# Reworking a nanobody against dynein light chain Tctex-type 1

The target is dynein light chain Tctex-type 1 from Tetrahymena thermophila.

Target sequence: MGDTDKEYISEEVQKAIDDSVKQVFGIKDDSSQVTITYNKDKVNLWTQQIIDYTIRGLNKLGKHFKYCVTAILQQTNHAGISVQITAYQDTNTDGSLIQCYEINDIYAIVSVFAMAV

Starting nanobody, numbered sequentially rather than by an antibody scheme: QVQLQESGGGLVQAGGSLKLSCTASGLAFDDYSMGWFRQIARKKREFVASISIGGDYTNYLDSVKGRFIISRDDAKNTLYLQMNSLKPEDTAVYYCAAAKYVGADLEPSDVDYWGQGTQVTVSS

Predicted complex (target, then binder):
């Protein structure tokens, strides 16, 4: 087993989140307009899909981490929001990342905590 | 070159069952949402069923719910549709569909790749 199997690399985590958000909201690279808007009947499904797709993408890296993934979807309302994450961790091996997206009237906040095992 | 090949169609009597398969090549199958559409001559393709990446979320046309079961085997790059309690109105050409970027529901405009279709005929 190589040392890179336990190395936290934030760019890999960011890509897994980016890919998952793009898949759930139908965001394409080819300049297609994104038409999805906040829908109270679908937001729970979208939130779960973002989490599931992110976990699946992280697991494909084949690294020795346990992951905690959270997602918050909010209809934008100009009231502001603050989201923080922390854990009892080993700062030499573990890592975390929060990514924020605004898609039309949806504000999506996705977090990942990766704990080396 | 991406290819989706359907198989398993044919003639069956009402009340019978068929299992359709769609084998994919030339794409990373586990990165796609998959679905089945059907088309009766000179009509628009009608959504039948869809399954998410990973297989945890499915959706069905109301008229087939409870009779059709969509599933996927990512190790074999294969999508399935088990069709039970078939009715004459299920007669159509069935198409496999793959979509990488999906909003809330799989729509024809979301589909990146279509199969060639397989005929299902249900006699009364």
């Amino acid at each position: 087993m190589g040392d890179t199997d336990k190395e936290y690399i934030s760019e890999e985590v960011q890509k897994a989140i980016d890919d998952s958000v793009k898949q759930v909201f139908g965001i394409k690279d080819d300049s297609s307009q994104v038409t999805i808007t906040y829908n109270k009947d679908k937001v729970n499904l979208w939130t779960q899909q973002i989490i599931d797709y992110t976990i699946r993408g992280l697991n494909k890296l084949g690294k020795h981490f346990k992951y905690c993934v959270t997602a918050i979807l909010q209809q934008t309302n100009h009231a502001g929001i603050s989201v923080q994450i922390t854990a009892y961790q080993d700062t030499n091996t573990d890592g975390s990342l929060i990514q924020c997206y605004e898609i039309n009237d949806i504000y999506a906040i996705v977090s990942v905590f990766a704990m080396a095992v | 070159q991406v290819q989706l090949q359907e198989s398993g169609g044919g003639l069956v009597q009402a009340g019978g069952s068929l299992k359709l398969s769609c084998t994919a090549s030339g794409l990373a199958f586990d990165d796609y949402s998959m679905g089945w559409f059907r088309q009766i001559a000179r009509k628009k393709r009608e959504f039948v069923a869809s399954i998410s990446i990973g297989g945890d979320y499915t959706n069905y046309l109301d008229s087939v719910k409870g009779r059709f079961i969509i599933s996927r085997d990512d190790a074999k790059n294969t999508l399935y549709l088990q069709m039970n309690s078939l009715k004459p109105e299920d007669t159509a050409v069935y198409y496999c569909a793959a979509a990488k970027y999906v909003g809330a529901d799989l729509e024809p405009s979301d589909v990146d790749y279509w199969g060639q279709g397989t005929q299902v005929t249900v006699s009364s």

All structures and binding effects here are computed, and none has been measured.

## Round 1: S33F and Y57N

Together, S33F in CDR1 and Y57N in CDR2 are predicted to be severely damaging. The variant cannot be placed reliably on the target, so only the old contacts offer clues. The binder's Ser33 grazes the target's Tyr53, while Tyr57 lies against the target's helical Leu45, Gln48, Gln49 and Asp52, hydrogen bonding to the last. Asparagine may cover too little of that surface, or phenylalanine may crowd its neighbors. The starting design remains the incumbent, the best so far.

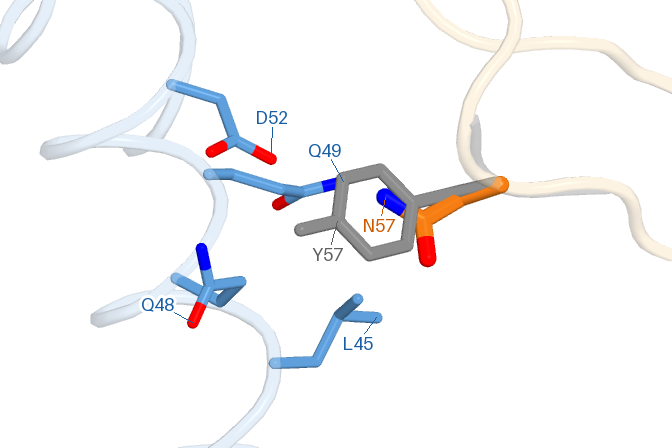
Y57N overlaid on the earlier pose near the target's Leu45, Gln48, Gln49 and Asp52, with the old side chain gray, the new one orange and target residues blue. In every panel, a dashed line is a polar contact in that particular model; the text follows the consensus of the predictions, so the two can differ.

## Round 2: G54Q and V102M

With G54Q in CDR2 and V102M in CDR3, the modelled interaction gets much weaker, and no dependable complex emerges. In the incumbent, Gly54 just reaches the target's Arg56, and Val102 forms a backbone-to-backbone hydrogen bond with the target's Gln23. Either longer side chain could disturb a close approach.

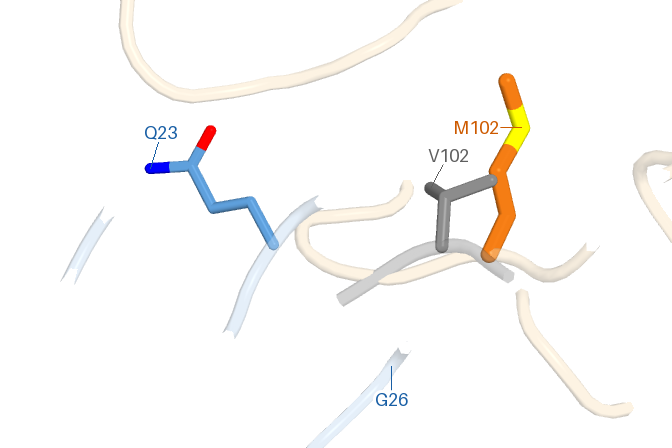
V102M overlaid on the earlier pose beside the target's Gln23 and Gly26.

## Round 3: K100E and Y101P

The CDR3 pair K100E and Y101P is computed to be highly unfavorable, leaving the binding position unresolved. Lys100 only brushes the target's Gln23, but Tyr101 spans its Lys22, Gln23, Gly26, Ile27 and Lys28, where a helix gives way to a loop. Proline removes the aromatic ring and constrains the backbone, a plausible cause, though the charge reversal may also contribute.

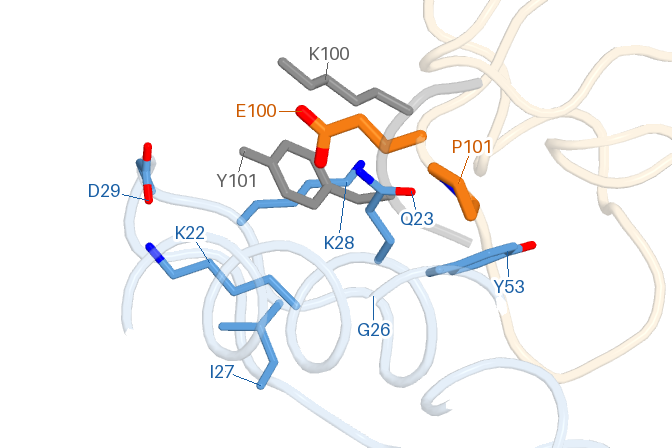
Y101P and K100E overlaid on the earlier pose, with the target's Lys22 to Asp29 region and Tyr53.

## Round 4: A104G

A104G in CDR3 is predicted to be advantageous and becomes the incumbent. The alanine rests against the target's Lys42 and Trp46, whereas glycine merely skims its Ile36. The binder's Tyr57 also loses packing with Gln48 and Asp52. These losses do not explain the gain; perhaps glycine lets the loop relax.

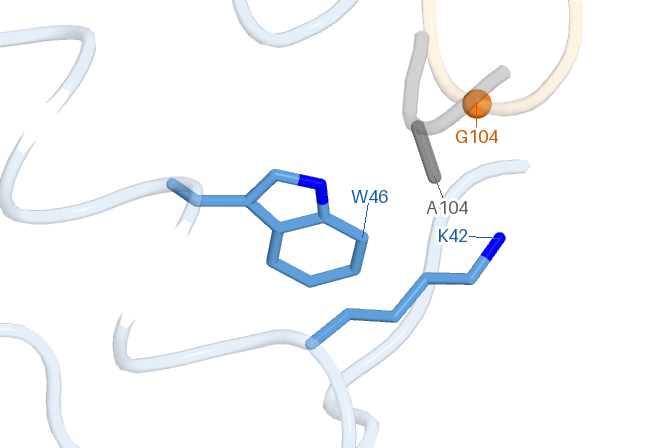
A104G with the target's Lys42 and Trp46.

## Round 5: Y57H

The Y57H variant is expected to be a weaker binder. Tyrosine contacts the target's Leu45 and Gln49 and hydrogen bonds to Asp52, while histidine keeps only Leu45, probably because its smaller ring reaches less of the helix. The binder's Asp105 also loses its salt bridge to Lys42. New contacts, from its Lys100 to Gln23 and its Gly103 to Val24, evidently do not compensate.

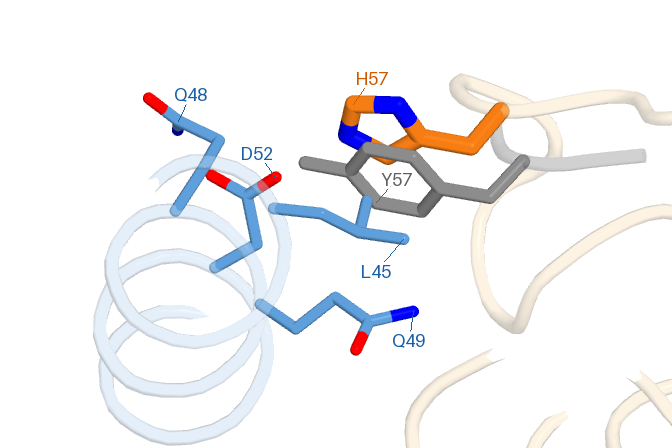
Y57H beside the target's Leu45, Gln48, Gln49 and Asp52.

## Round 6: I53F and D112S

Combining I53F in CDR2 with D112S in CDR3 is predicted to be very damaging, and the model finds no convincing fit. The incumbent's Ile53 nestles against the target's Tyr53 and Arg56, and its Asp112 forms a salt bridge with the target's Lys28. Phenylalanine may be the wrong shape, and serine cannot supply the charge, but their effects cannot be separated.

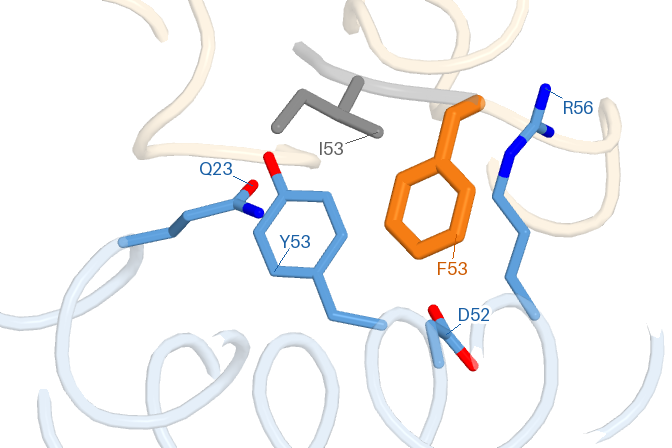
I53F with the target's Gln23, Asp52, Tyr53 and Arg56.

## Round 7: S52M and Y57W

The modelled interaction gets stronger with S52M and Y57W, both in CDR2, and the pair is carried forward. Trp57 extends the tyrosine's packing to cover the target's Leu45, Gln48, Gln49 and Asp52, with a hydrogen bond to Gln48 replacing the one to Asp52. The binder's Met52 lightly touches Gln49 as well as the Tyr53 that serine grazed. Its Gly103 backbone gains hydrogen bonds to the target's Val24 and Gln49. The broad indole ring may suit this helical face, though this round cannot apportion credit.

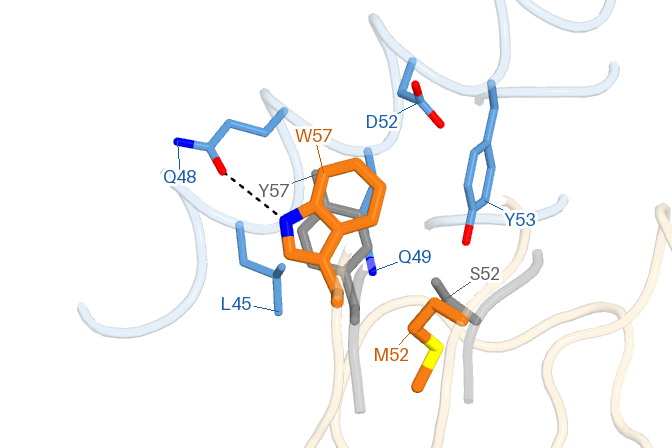
Y57W and S52M with the target's Leu45, Gln48, Gln49, Asp52 and Tyr53.

## Round 8: W57Y

W57Y, with Met52 retained, is computed to be unfavorable. Tyrosine lies against the same target residues as tryptophan, and the hydrogen bond moves from Gln48 back to Asp52. This isolates a benefit of Trp57, which may come from its larger ring, since the contacts otherwise look alike.

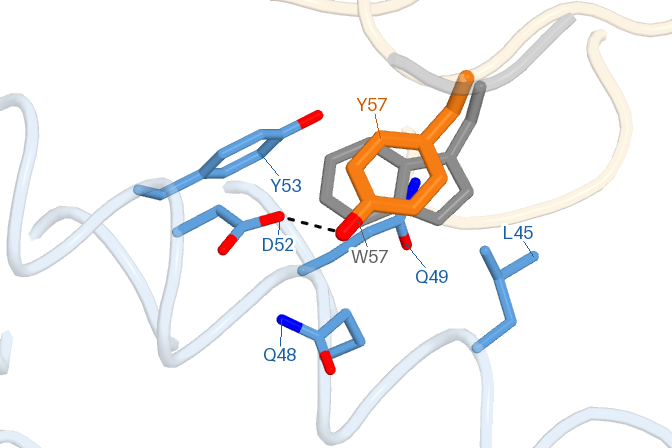
W57Y against the target's Leu45, Gln48, Gln49, Asp52 and Tyr53.

## Round 9: W57H

W57H is expected to make a weaker binder. Histidine again reaches only the target's Leu45, giving up Gln48, Gln49 and Asp52, although the binder's Asp30 gains a salt bridge to Arg56. An aromatic ring alone seems insufficient here; size appears to matter.

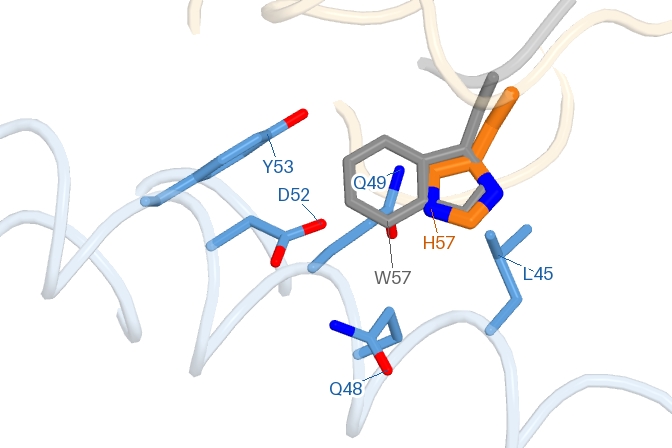
W57H near the target's Leu45, Gln48, Gln49, Asp52 and Tyr53.

## Round 10: G54W and K100T

G54W plus K100T is computed to be strongly unfavorable, with no trustworthy docked arrangement. The binder's Gly54 and Lys100 make only glancing contact with the target's Arg56 and Gln23, respectively. Tryptophan may not fit where glycine sits, or the lysine may matter more than its contact suggests.

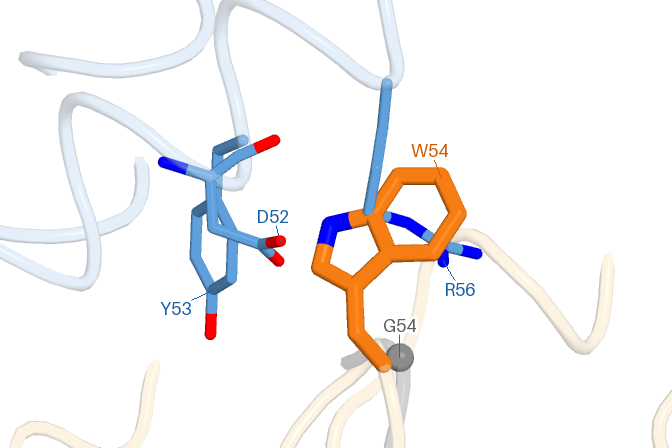
G54W overlaid on the earlier pose near the target's Asp52, Tyr53 and Arg56.

## Round 11: M52F and Y101D

The variant carrying M52F and Y101D is expected to be a far weaker binder, and its placement is uncertain. Phenylalanine puts a rigid ring where Met52 skims the target's Gln49 and Tyr53. Aspartate replaces Tyr101's broad surface with a small charged group. The target's nearby Lys22 and Lys28 might seem to invite an acid, but this pair offers no support for that idea.

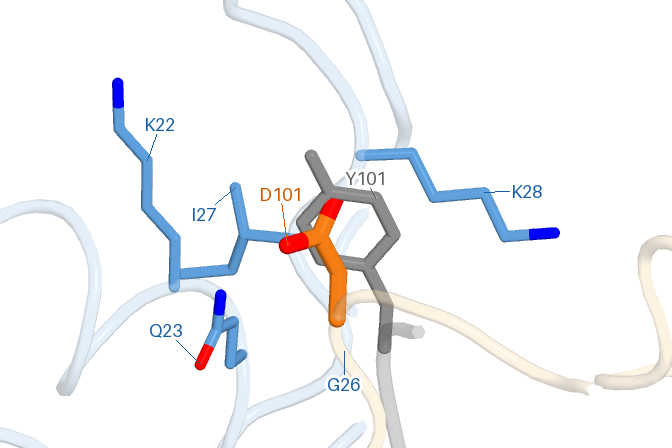
Y101D overlaid on the earlier pose beside the target's Lys22, Gln23, Gly26, Ile27 and Lys28.

## Round 12: Y101V

On its own, Y101V is predicted to be severely damaging, and no reliable complex forms in the model. Valine is hydrophobic but short, and probably cannot reproduce the tyrosine's reach across the target from Lys22 to Lys28.

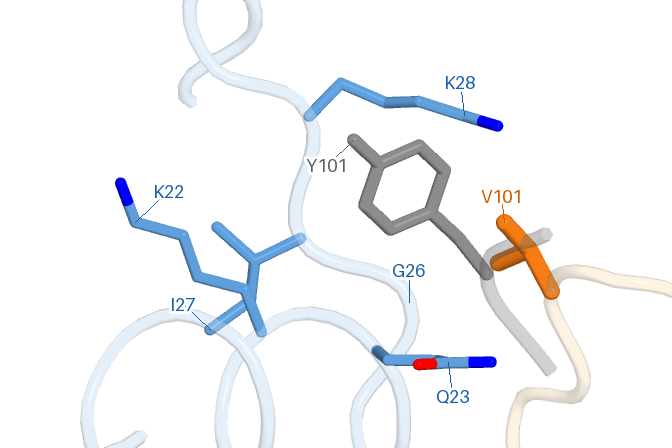
Y101V with the target's Lys22, Gln23, Gly26, Ile27 and Lys28.

## Round 13: D56K

D56K in CDR2 is computed to be favorable and joins the incumbent. The binder's Asp56 sits close to the target's Asp52, pairing like charges. Lysine instead lies against that aspartate and forms a salt bridge with it. Turning repulsion into attraction is the likely source of the gain.

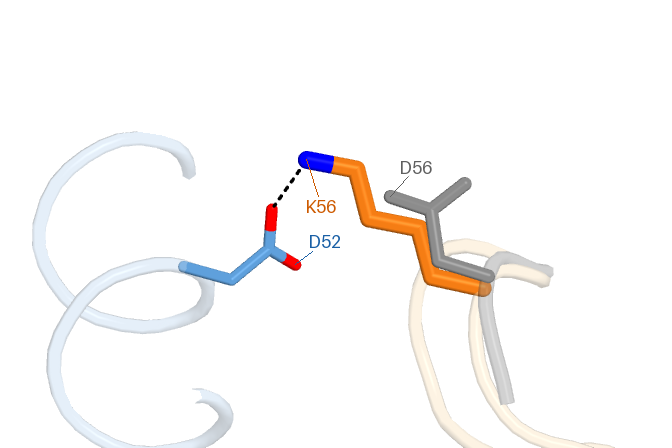
D56K next to the target's Asp52.

## Round 14: Y101M

With Y101M, the modelled interaction gets weaker. Methionine keeps contact with the target's Lys22, Gln23 and Lys28 but loses Gly26 and Ile27, and the binder's Asp112 loses its salt bridge to Lys28. A long, flexible chain seems only a partial replacement for a flat ring.

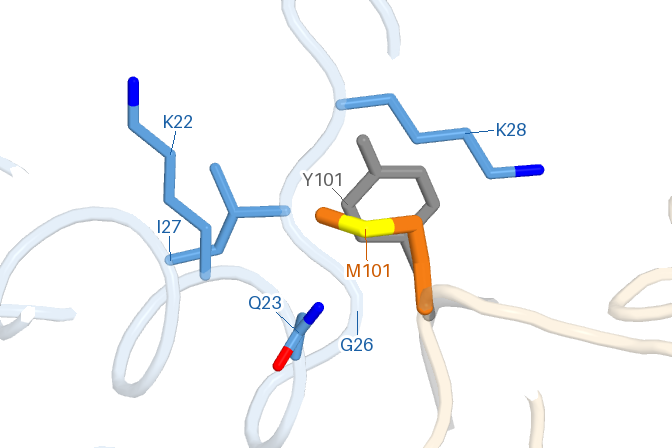
Y101M beside the target's Lys22, Gln23, Gly26, Ile27 and Lys28.

## Round 15: W57Y and Y101G

Together, W57Y and Y101G are predicted to be highly damaging. Tyr57 preserves the packing along the target's helix and hydrogen bonds to Asp52 and the Gln48 backbone, but Gly101 makes only faint contact with the patch its predecessor covered. The binder gains a salt bridge from Asp30 to Arg56 and backbone hydrogen bonds from Gly103 to Gln23 and Asp110 to Lys28. These polar additions apparently cannot offset the reduced ring surface.

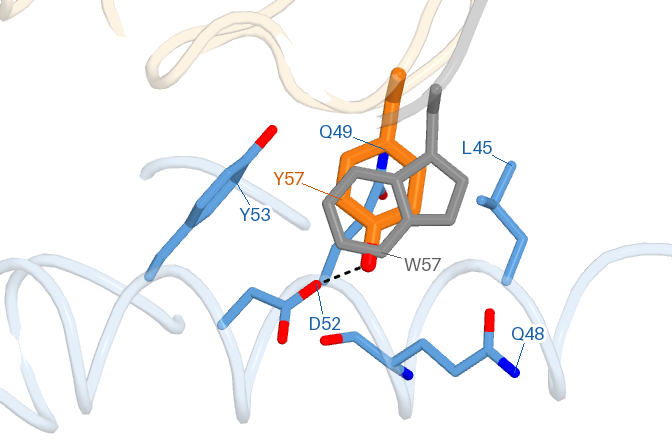
W57Y with the target's Leu45, Gln48, Gln49, Asp52 and Tyr53.

## Round 16: Y101V

Y101V, now alongside Lys56, is expected to give a much weaker binder. This time the contacts can be read: valine meets the target's Gln23, Gly26 and Lys28 but misses Lys22 and Ile27. The binder's Asp30 also loses a backbone hydrogen bond to Arg56. Insufficient reach is again a plausible explanation.

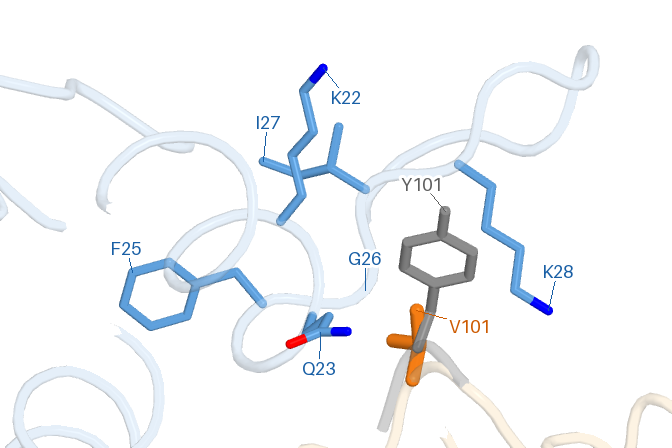
Y101V near the target's Lys22, Gln23, Phe25, Gly26, Ile27 and Lys28.

## What the predictions favor

The best design comes from round 13 and carries S52M, D56K, Y57W and A104G. It is predicted to bind far better than the start, with moderate confidence in the interface.

Final sequence: QVQLQESGGGLVQAGGSLKLSCTASGLAFDDYSMGWFRQIARKKREFVASIMIGGKWTNYLDSVKGRFIISRDDAKNTLYLQMNSLKPEDTAVYYCAAAKYVGGDLEPSDVDYWGQGTQVTVSS

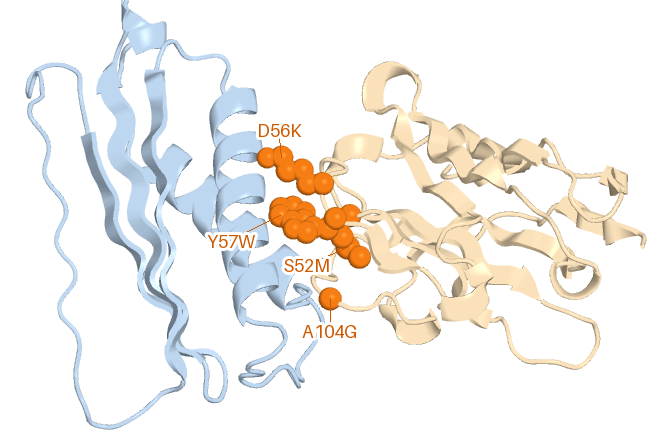
The final complex, with the target pale blue, the binder pale orange and side chains that differ from the start shown as orange spheres.

The predictions favor large aromatic side chains at binder positions 57 and 101. Tryptophan does best at 57, along the target's Leu45, Gln48, Gln49 and Asp52; its hydrogen bond to Gln48 is absent from the final model, suggesting that packing matters more. Tyrosine at 101 covers the target's helix-to-loop stretch from Lys22 to Lys28 and outperforms every replacement tried.

Around these, the models favor complementary charge. The binder's Lys56 pairs with the target's Asp52, while its Asp30 and Asp31 meet Lys60, Asp105 meets Lys42, and Asp112 meets Lys28. The binder's Ile53 supplies packing against Tyr53 and Arg56, and Val102 a backbone hydrogen bond to Gln23. Glycine is preferred to alanine at 104, while Met52 has no demonstrated benefit of its own.

The predictions argue against shrinking either aromatic anchor or placing an acid at binder position 56. Bulkier residues at 33, 53, 54 and 102, and phenylalanine at 52, also warrant caution, though each was tried only alongside another substitution.